# Designing a minibinder for a Bacteroidales MPN domain

On the surface of an MPN domain-containing protein from Bacteroidales, a helix displays aromatic and leucine side chains beside a short strand and loops rich in charged residues. A 91-residue minibinder was modelled over this patch, covering it mainly with strands and loops.

Target sequence: MEITLLDSLKVSEVKLTYEPKVKVSERYKINSSKDCNYLLTLFCYDLSTIEYKESFKVMLLNNANKVLGVVNMSEGGTESAIVDIKQVAQACLLANATQAIISHNHPAGILTPSTYDDMTTEKIKKALALFDIKLMDHIIVSPERKSYYSYSDEGKL

Starting binder: MTALEELYEYLREQGVDVELREDANGPRVVVRLNGYELQVVKAREDMEPNEETAENEDYILFVSTDFVVISGGLEALFKRALEIVREMEAQ

Folding the sequences together gives this model.
Amino acid sequence: MEITLLDSLKVSEVKLTYEPKVKVSERYKINSSKDCNYLLTLFCYDLSTIEYKESFKVMLLNNANKVLGVVNMSEGGTESAIVDIKQVAQACLLANATQAIISHNHPAGILTPSTYDDMTTEKIKKALALFDIKLMDHIIVSPERKSYYSYSDEGKL
Amino acid sequence: MTALEELYEYLREQGVDVELREDANGPRVVVRLNGYELQVVKAREDMEPNEETAENEDYILFVSTDFVVISGGLEALFKRALEIVREMEAQ
Repeated sequence: MEITLLDSLKVSEVKLTYEPKVKVSERYKINSSKDCNYLLTLFCYDLSTIEYKESFKVMLLNNANKVLGVVNMSEGGTESAIVDIKQVAQACLLANATQAIISHNHPAGILTPSTYDDMTTEKIKKALALFDIKLMDHIIVSPERKSYYSYSDEGKL
Repeated sequence: MTALEELYEYLREQGVDVELREDANGPRVVVRLNGYELQVVKAREDMEPNEETAENEDYILFVSTDFVVISGGLEALFKRALEIVREMEAQ
């Protein structure tokens, strides 16, 4: 009887997802652009597609430079991934991140930032700064994996 | 037998559907279950792990979107990996 009444109610469904618990002491700490590139290329870029598709990722960090997560923001065509800056900010706020590192790949292996990359980096930096979230770096990875460009290392942040 | 080959065999003995993969970055243990993914690699010496001693090997466990560093040798690795797998199974 009570089950029949509940079936007649229209409510929003909430989907619960599994997220493994990670202790703060176990979280990976980023100490350098090399660390960041290593983790990104080892785990976050698919070897089968890194030469064919641009994708854009956000690494979310706390004040102690501990990784809170990595989120895929877009997978674009063969030339550039389109980035929704609102979604970047949303990811940071939902994770309670105080720092972020952004990353994308150049399928052809050219590490020099494009004009679009520079404009997007500046827009993201300014947008996050409104929320007291620091953009710590922008890492451009290559199919060779060990070669990368760091905006911070090159003095462009 | 490498530590990751031992982890692979350990998880198999526990009934886990586990893969041992090898690519240009070396071997990795992979578990995919219920829409989640665990990947385990040995941390390289030039990585800066948490404050663990140099005589213990460190491992990086990538859990869908998170990175976990485990120090303390094979026993700590096996225990933590199995805990994660059991949580994935509980979904």

At the start, binder Val41, Ile60, Phe62 and Phe67 gathered around target Phe43. Each variant was built on and compared with the reference, meaning the best design so far. All structures and outcomes here are computational predictions, untested in the laboratory.

## D66L and Q91M

Together, D66L and Q91M left predicted binding about the same. Binder position 66 moved from target Val22 to Glu19 and Pro20, and the terminal Met91 reached target Tyr18. These new contacts brought no clear advantage, so the starting design remained the reference.

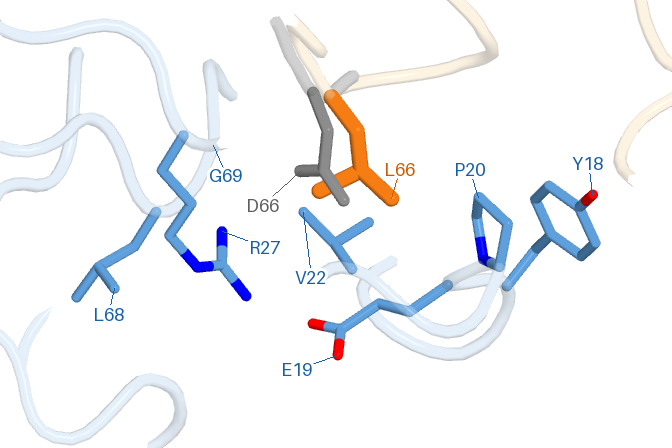
D66L near target Glu19, Pro20 and Val22, with the old side chain gray, the new one orange and target residues blue. Throughout, dashed lines are the polar contacts of just the one model drawn; the text follows the consensus of the predictions, so the two can differ.

## E48Y and I84M

The calculation was indifferent to E48Y with I84M, and neither was kept. In a binder loop, Glu48 had grazed target Asn31 and Asp35, whereas tyrosine leaned on target Tyr28. Binder position 84 made no lasting contact in either form.

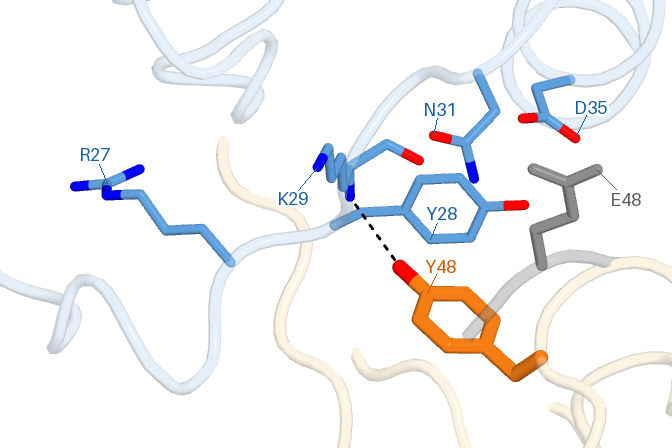
E48Y beside target Tyr28, Asn31 and Asp35.

## V41I and R80F

V41I with R80F was predicted to diminish binding. Binder Val41 had rested on target Phe43, and binder Arg80 had formed a salt bridge with target Glu26, which phenylalanine cannot do. The variant could not be placed reliably, leaving the cause uncertain.

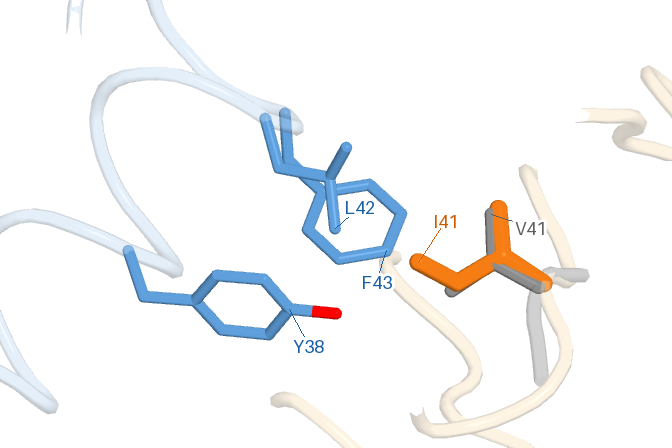
V41I near target Tyr38, Leu42 and Phe43.

## Y36H and V69P

The calculation favored Y36H with V69P, and this variant became the reference. Binder Pro69 stayed against target Tyr28 but gave up valine's backbone hydrogen bond to target Glu26, while position 36 had no persistent contact. Nearby, binder Asp66 gained a salt bridge to target Arg27. Proline may have usefully restrained the backbone, though neither mutation was tried alone.

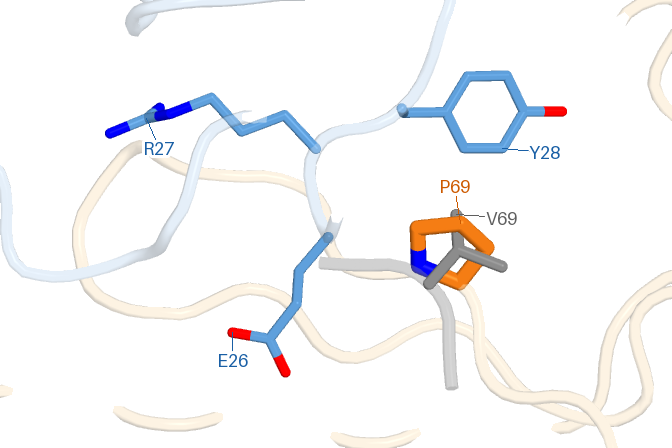
V69P alongside target Glu26, Arg27 and Tyr28.

## F67V

F67V was predicted to diminish binding sharply. From the binder's fifth strand, Phe67 had touched target Tyr28, Leu39, Phe43, Cys44, Met59, Val67 and Val70. No dependable binding pose emerged with valine, which was probably too small to fill this hydrophobic site.

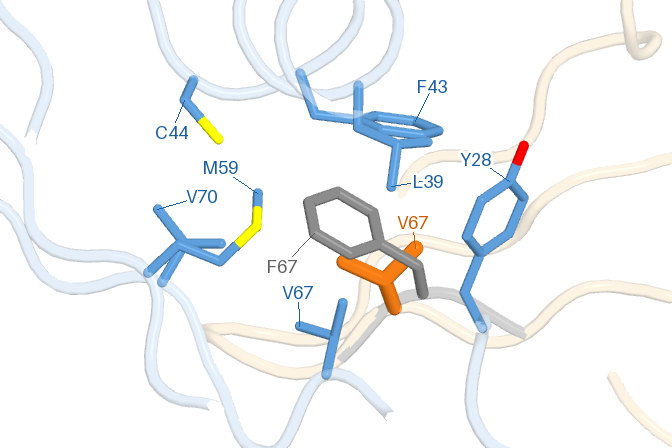
F67V among target Tyr28, Leu39, Phe43 and Val70.

## S64D

S64D was predicted to boost binding and was carried forward. Serine in this binder loop had no regular partner, while aspartate just brushed target Lys21, suggesting some charge attraction. Binder Asn25 also gained a hydrogen bond to target Arg145, so the benefit may have been partly indirect.

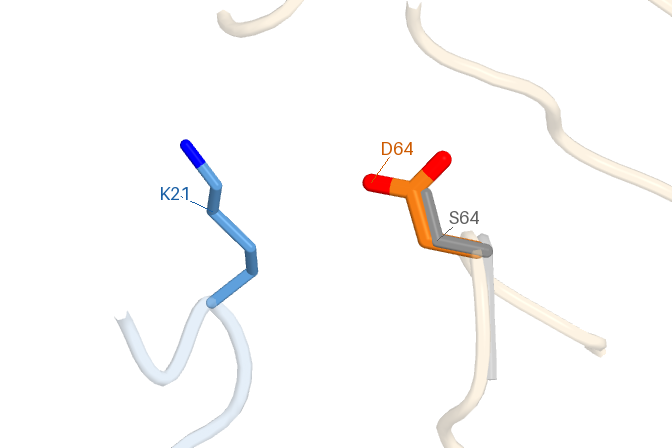
S64D near target Lys21.

## F62A and D66I

The pairing of F62A and D66I was strongly favored by the calculation and became the reference. Binder Ala62 retained contact with target Phe43 but released Cys44. Binder Ile66 still touched target Val22 and lay against Arg27 in place of the salt bridge. Less bulk at 62 and a strand-friendly branched residue at 66 may have improved the fit, but their contributions could not be separated.

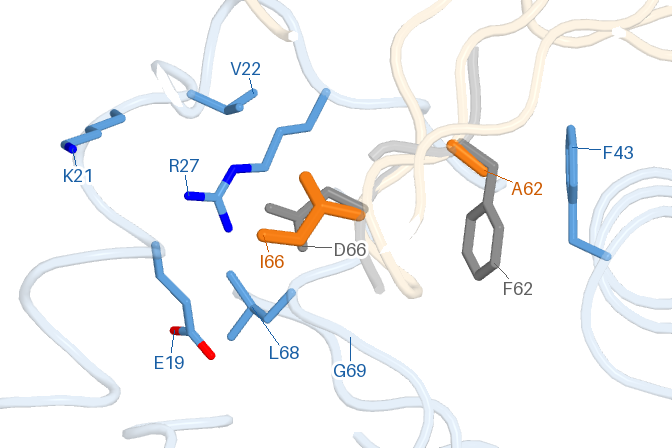
F62A and D66I with target Val22, Arg27 and Phe43.

## A54Q and D64F

The calculation heavily disfavored A54Q with D64F. Binder position 54 lost its contact with target Asn31. Binder Asp64 had by now only skimmed target Tyr18, whereas phenylalanine reached Leu5 and Pro20. The whole binder shifted, perhaps into a poorer fit.

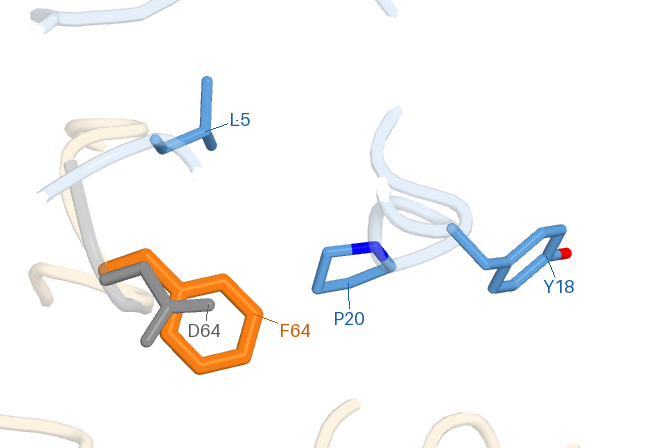
D64F near target Leu5, Tyr18 and Pro20.

## V63L and I66L

Predicted binding hardly changed with V63L and I66L, so the reference stood. Binder Leu63 firmed up a marginal contact with target Tyr18 and added Pro20, while binder Leu66 kept target Val22 but lost Arg27. Gain and loss may have cancelled.

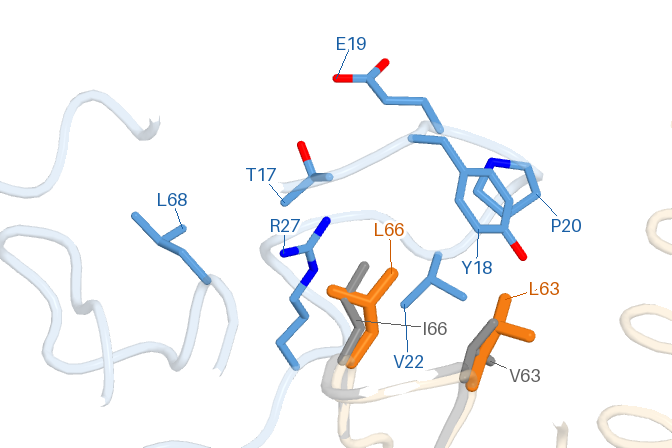
V63L and I66L with target Tyr18, Pro20, Val22 and Arg27.

## N25W and P69Y

N25W plus P69Y was disfavored by the calculation. Binder Trp25 remained against target Leu42 and Arg145 but lacked asparagine's hydrogen bonds to Thr41 and Arg145. Binder Tyr69 restored the backbone bond to target Glu26 but left Arg27. The binder moved, possibly to accommodate the larger rings.

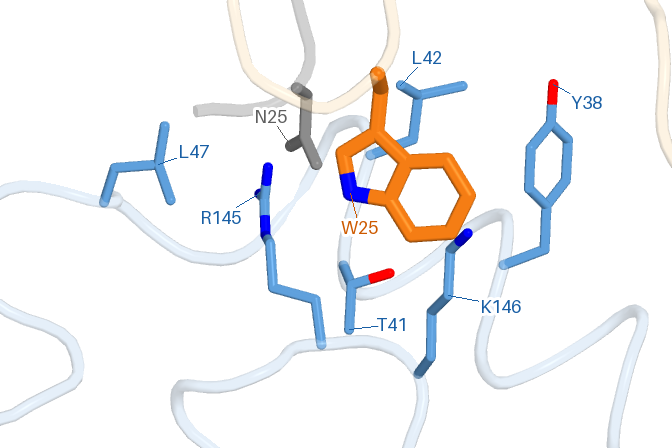
N25W beside target Thr41, Leu42 and Arg145.

## E57W and P69W

Introducing E57W and P69W was predicted to diminish binding greatly. Both tryptophans touched target Tyr28, but binder Glu57's hydrogen bond to it disappeared, as did binder Ile60's contact with it. Crowding around this tyrosine may have outweighed the backbone bond regained between binder position 69 and target Glu26.

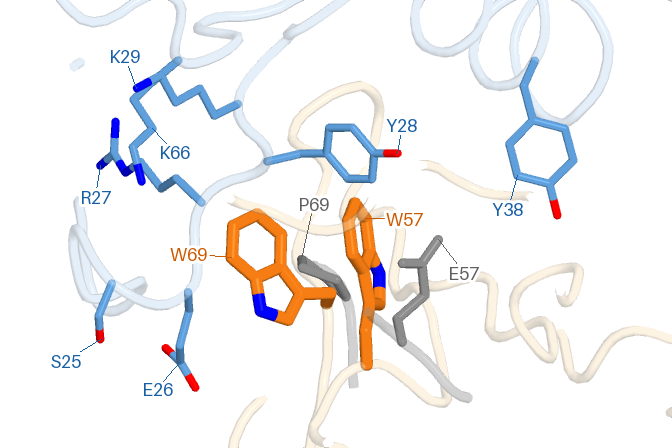
E57W and P69W around target Glu26, Arg27 and Tyr28.

## I60F

On its own, I60F was strongly disfavored by the calculation. In the binder's fourth strand, isoleucine had contacted target Tyr28, Tyr38 and Phe43, and phenylalanine exchanged Tyr38 for Leu39. That modest change did not explain so large a penalty, though a rigid ring may have suited the space poorly.

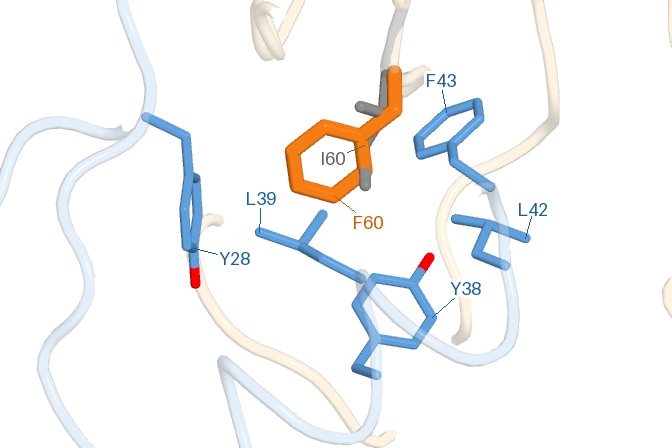
I60F among target Tyr28, Tyr38, Leu39 and Phe43.

## V41F and A62W

V41F with A62W was predicted to diminish binding severely. Both small binder residues had met target Phe43, with Val41 also touching target Leu42. The variant yielded no trustworthy pose, plausibly because there was too little room for two more rings.

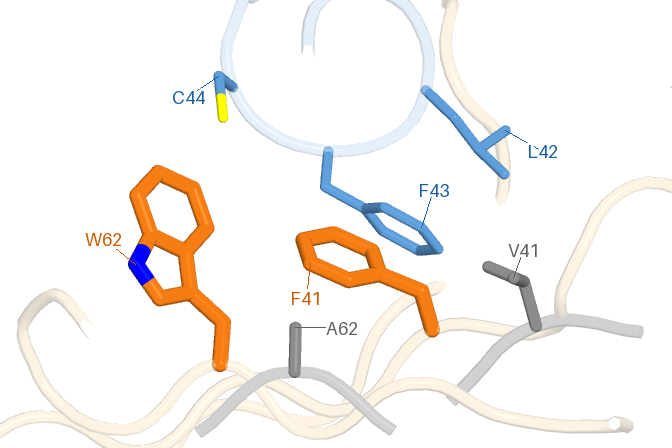
V41F and A62W near target Leu42, Phe43 and Cys44.

## E57L and K79E

E57L and K79E together were predicted to boost binding, and both entered the reference. Binder Leu57 lay against target Tyr28 without glutamate's hydrogen bond, while helix position 79 had no sustained contact before or after. Leucine's nonpolar surface may suit the ring, but an indirect effect of K79E remained possible.

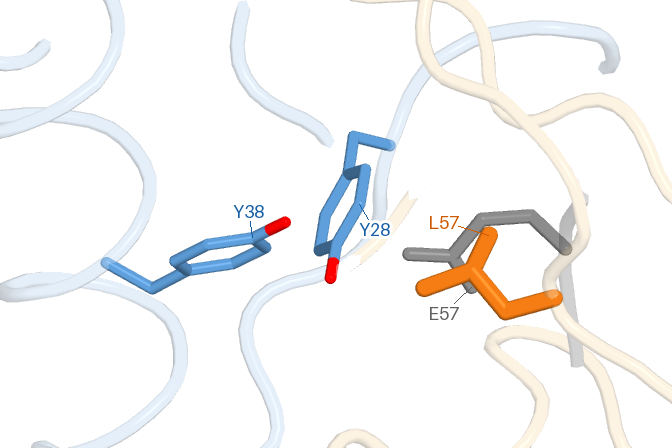
E57L beside target Tyr28 and Tyr38.

## N50A

The calculation disfavored N50A. Binder Asn50 had rested against target Tyr28 and Lys29 and hydrogen-bonded to the Lys29 backbone. Alanine made only glancing contact with target Asn31 and Asp35, suggesting that asparagine had helped tether this loop.

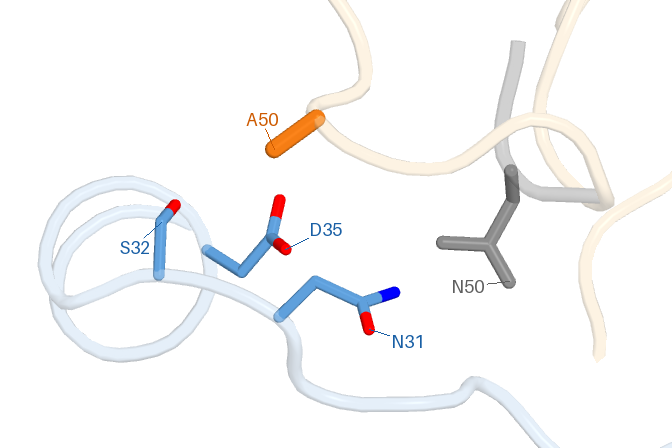
N50A near target Asn31, Ser32 and Asp35, with the old binder overlaid on the new pose.

## M47L and I66E

Combining M47L and I66E was predicted to diminish binding. Binder Glu66 gained a salt bridge to target Arg27 and hydrogen bonds to the Lys21 and Val22 backbone. However, binder Leu47 kept only target Tyr38, losing Lys34 and Asp35, and binder Asn50 lost its hydrogen bond. Those losses, or the cost of stripping water from glutamate, may have dominated.

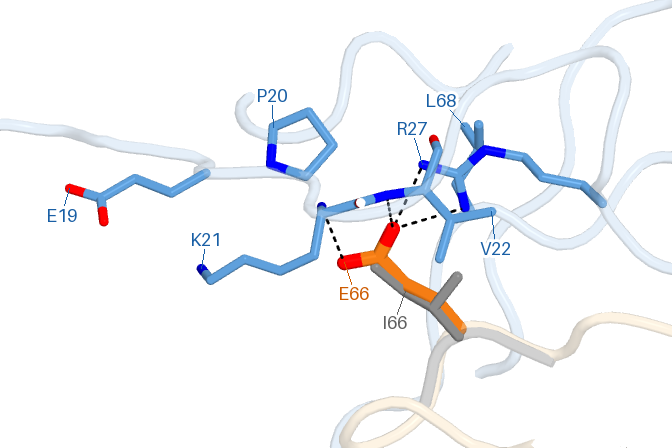
I66E near target Lys21, Val22 and Arg27.

## R80K

R80K was roughly neutral in the calculation and was not adopted. Either side chain on the binder's second helix formed a salt bridge with target Glu26, so the two positive residues appeared interchangeable.

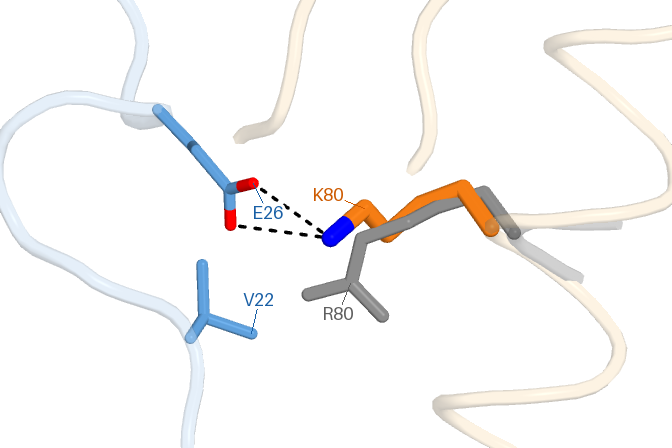
R80K with target Val22 and Glu26.

## What this target wants from a binder

The best design carried Y36H, E57L, F62A, S64D, D66I, V69P and K79E, a combination predicted to boost binding greatly over the start, with a confidently modelled interface.

Final binder: MTALEELYEYLREQGVDVELREDANGPRVVVRLNGHELQVVKAREDMEPNEETAENLDYILAVDTIFVPISGGLEALFERALEIVREMEAQ

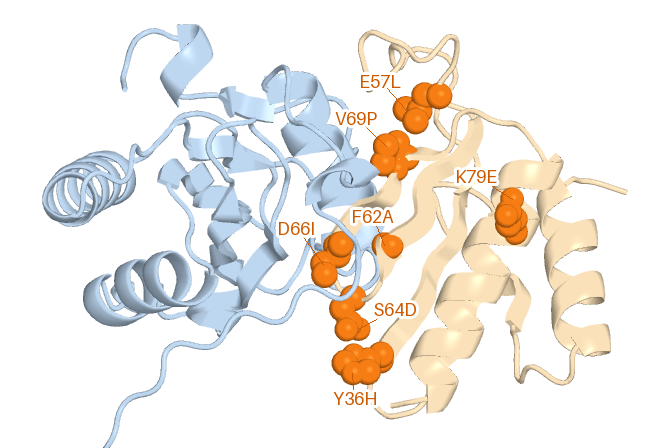
The final complex, with the target pale blue, the binder pale orange and side chains that differ from the start as orange spheres.

The predictions favored a carefully sized hydrophobic center over target Tyr28, Leu39 and Phe43, with a large aromatic at binder position 67 and a branched aliphatic at 60. Single mutations supported both. Paired mutations pointed, less firmly, to compact binder residues at Val41, Ala62 and Pro69, and aliphatic ones at Leu57 and Ile66.

Around that center, the preferred binder had Asn50 bonding to the target backbone, Asn25 reaching target Arg145, Met47 lying along the target helix, an aspartate at 64, and a positive residue at 80 facing target Glu26.

The calculations argued against shrinking binder Phe67, trimming Asn50 or putting phenylalanine at 60. Variants that introduced aromatics at binder positions 25, 41, 57, 62, 64, 69 or 80 also fared worse, though always as paired mutations. Overall, the predictions seemed to reward matching the available space more than adding contacts.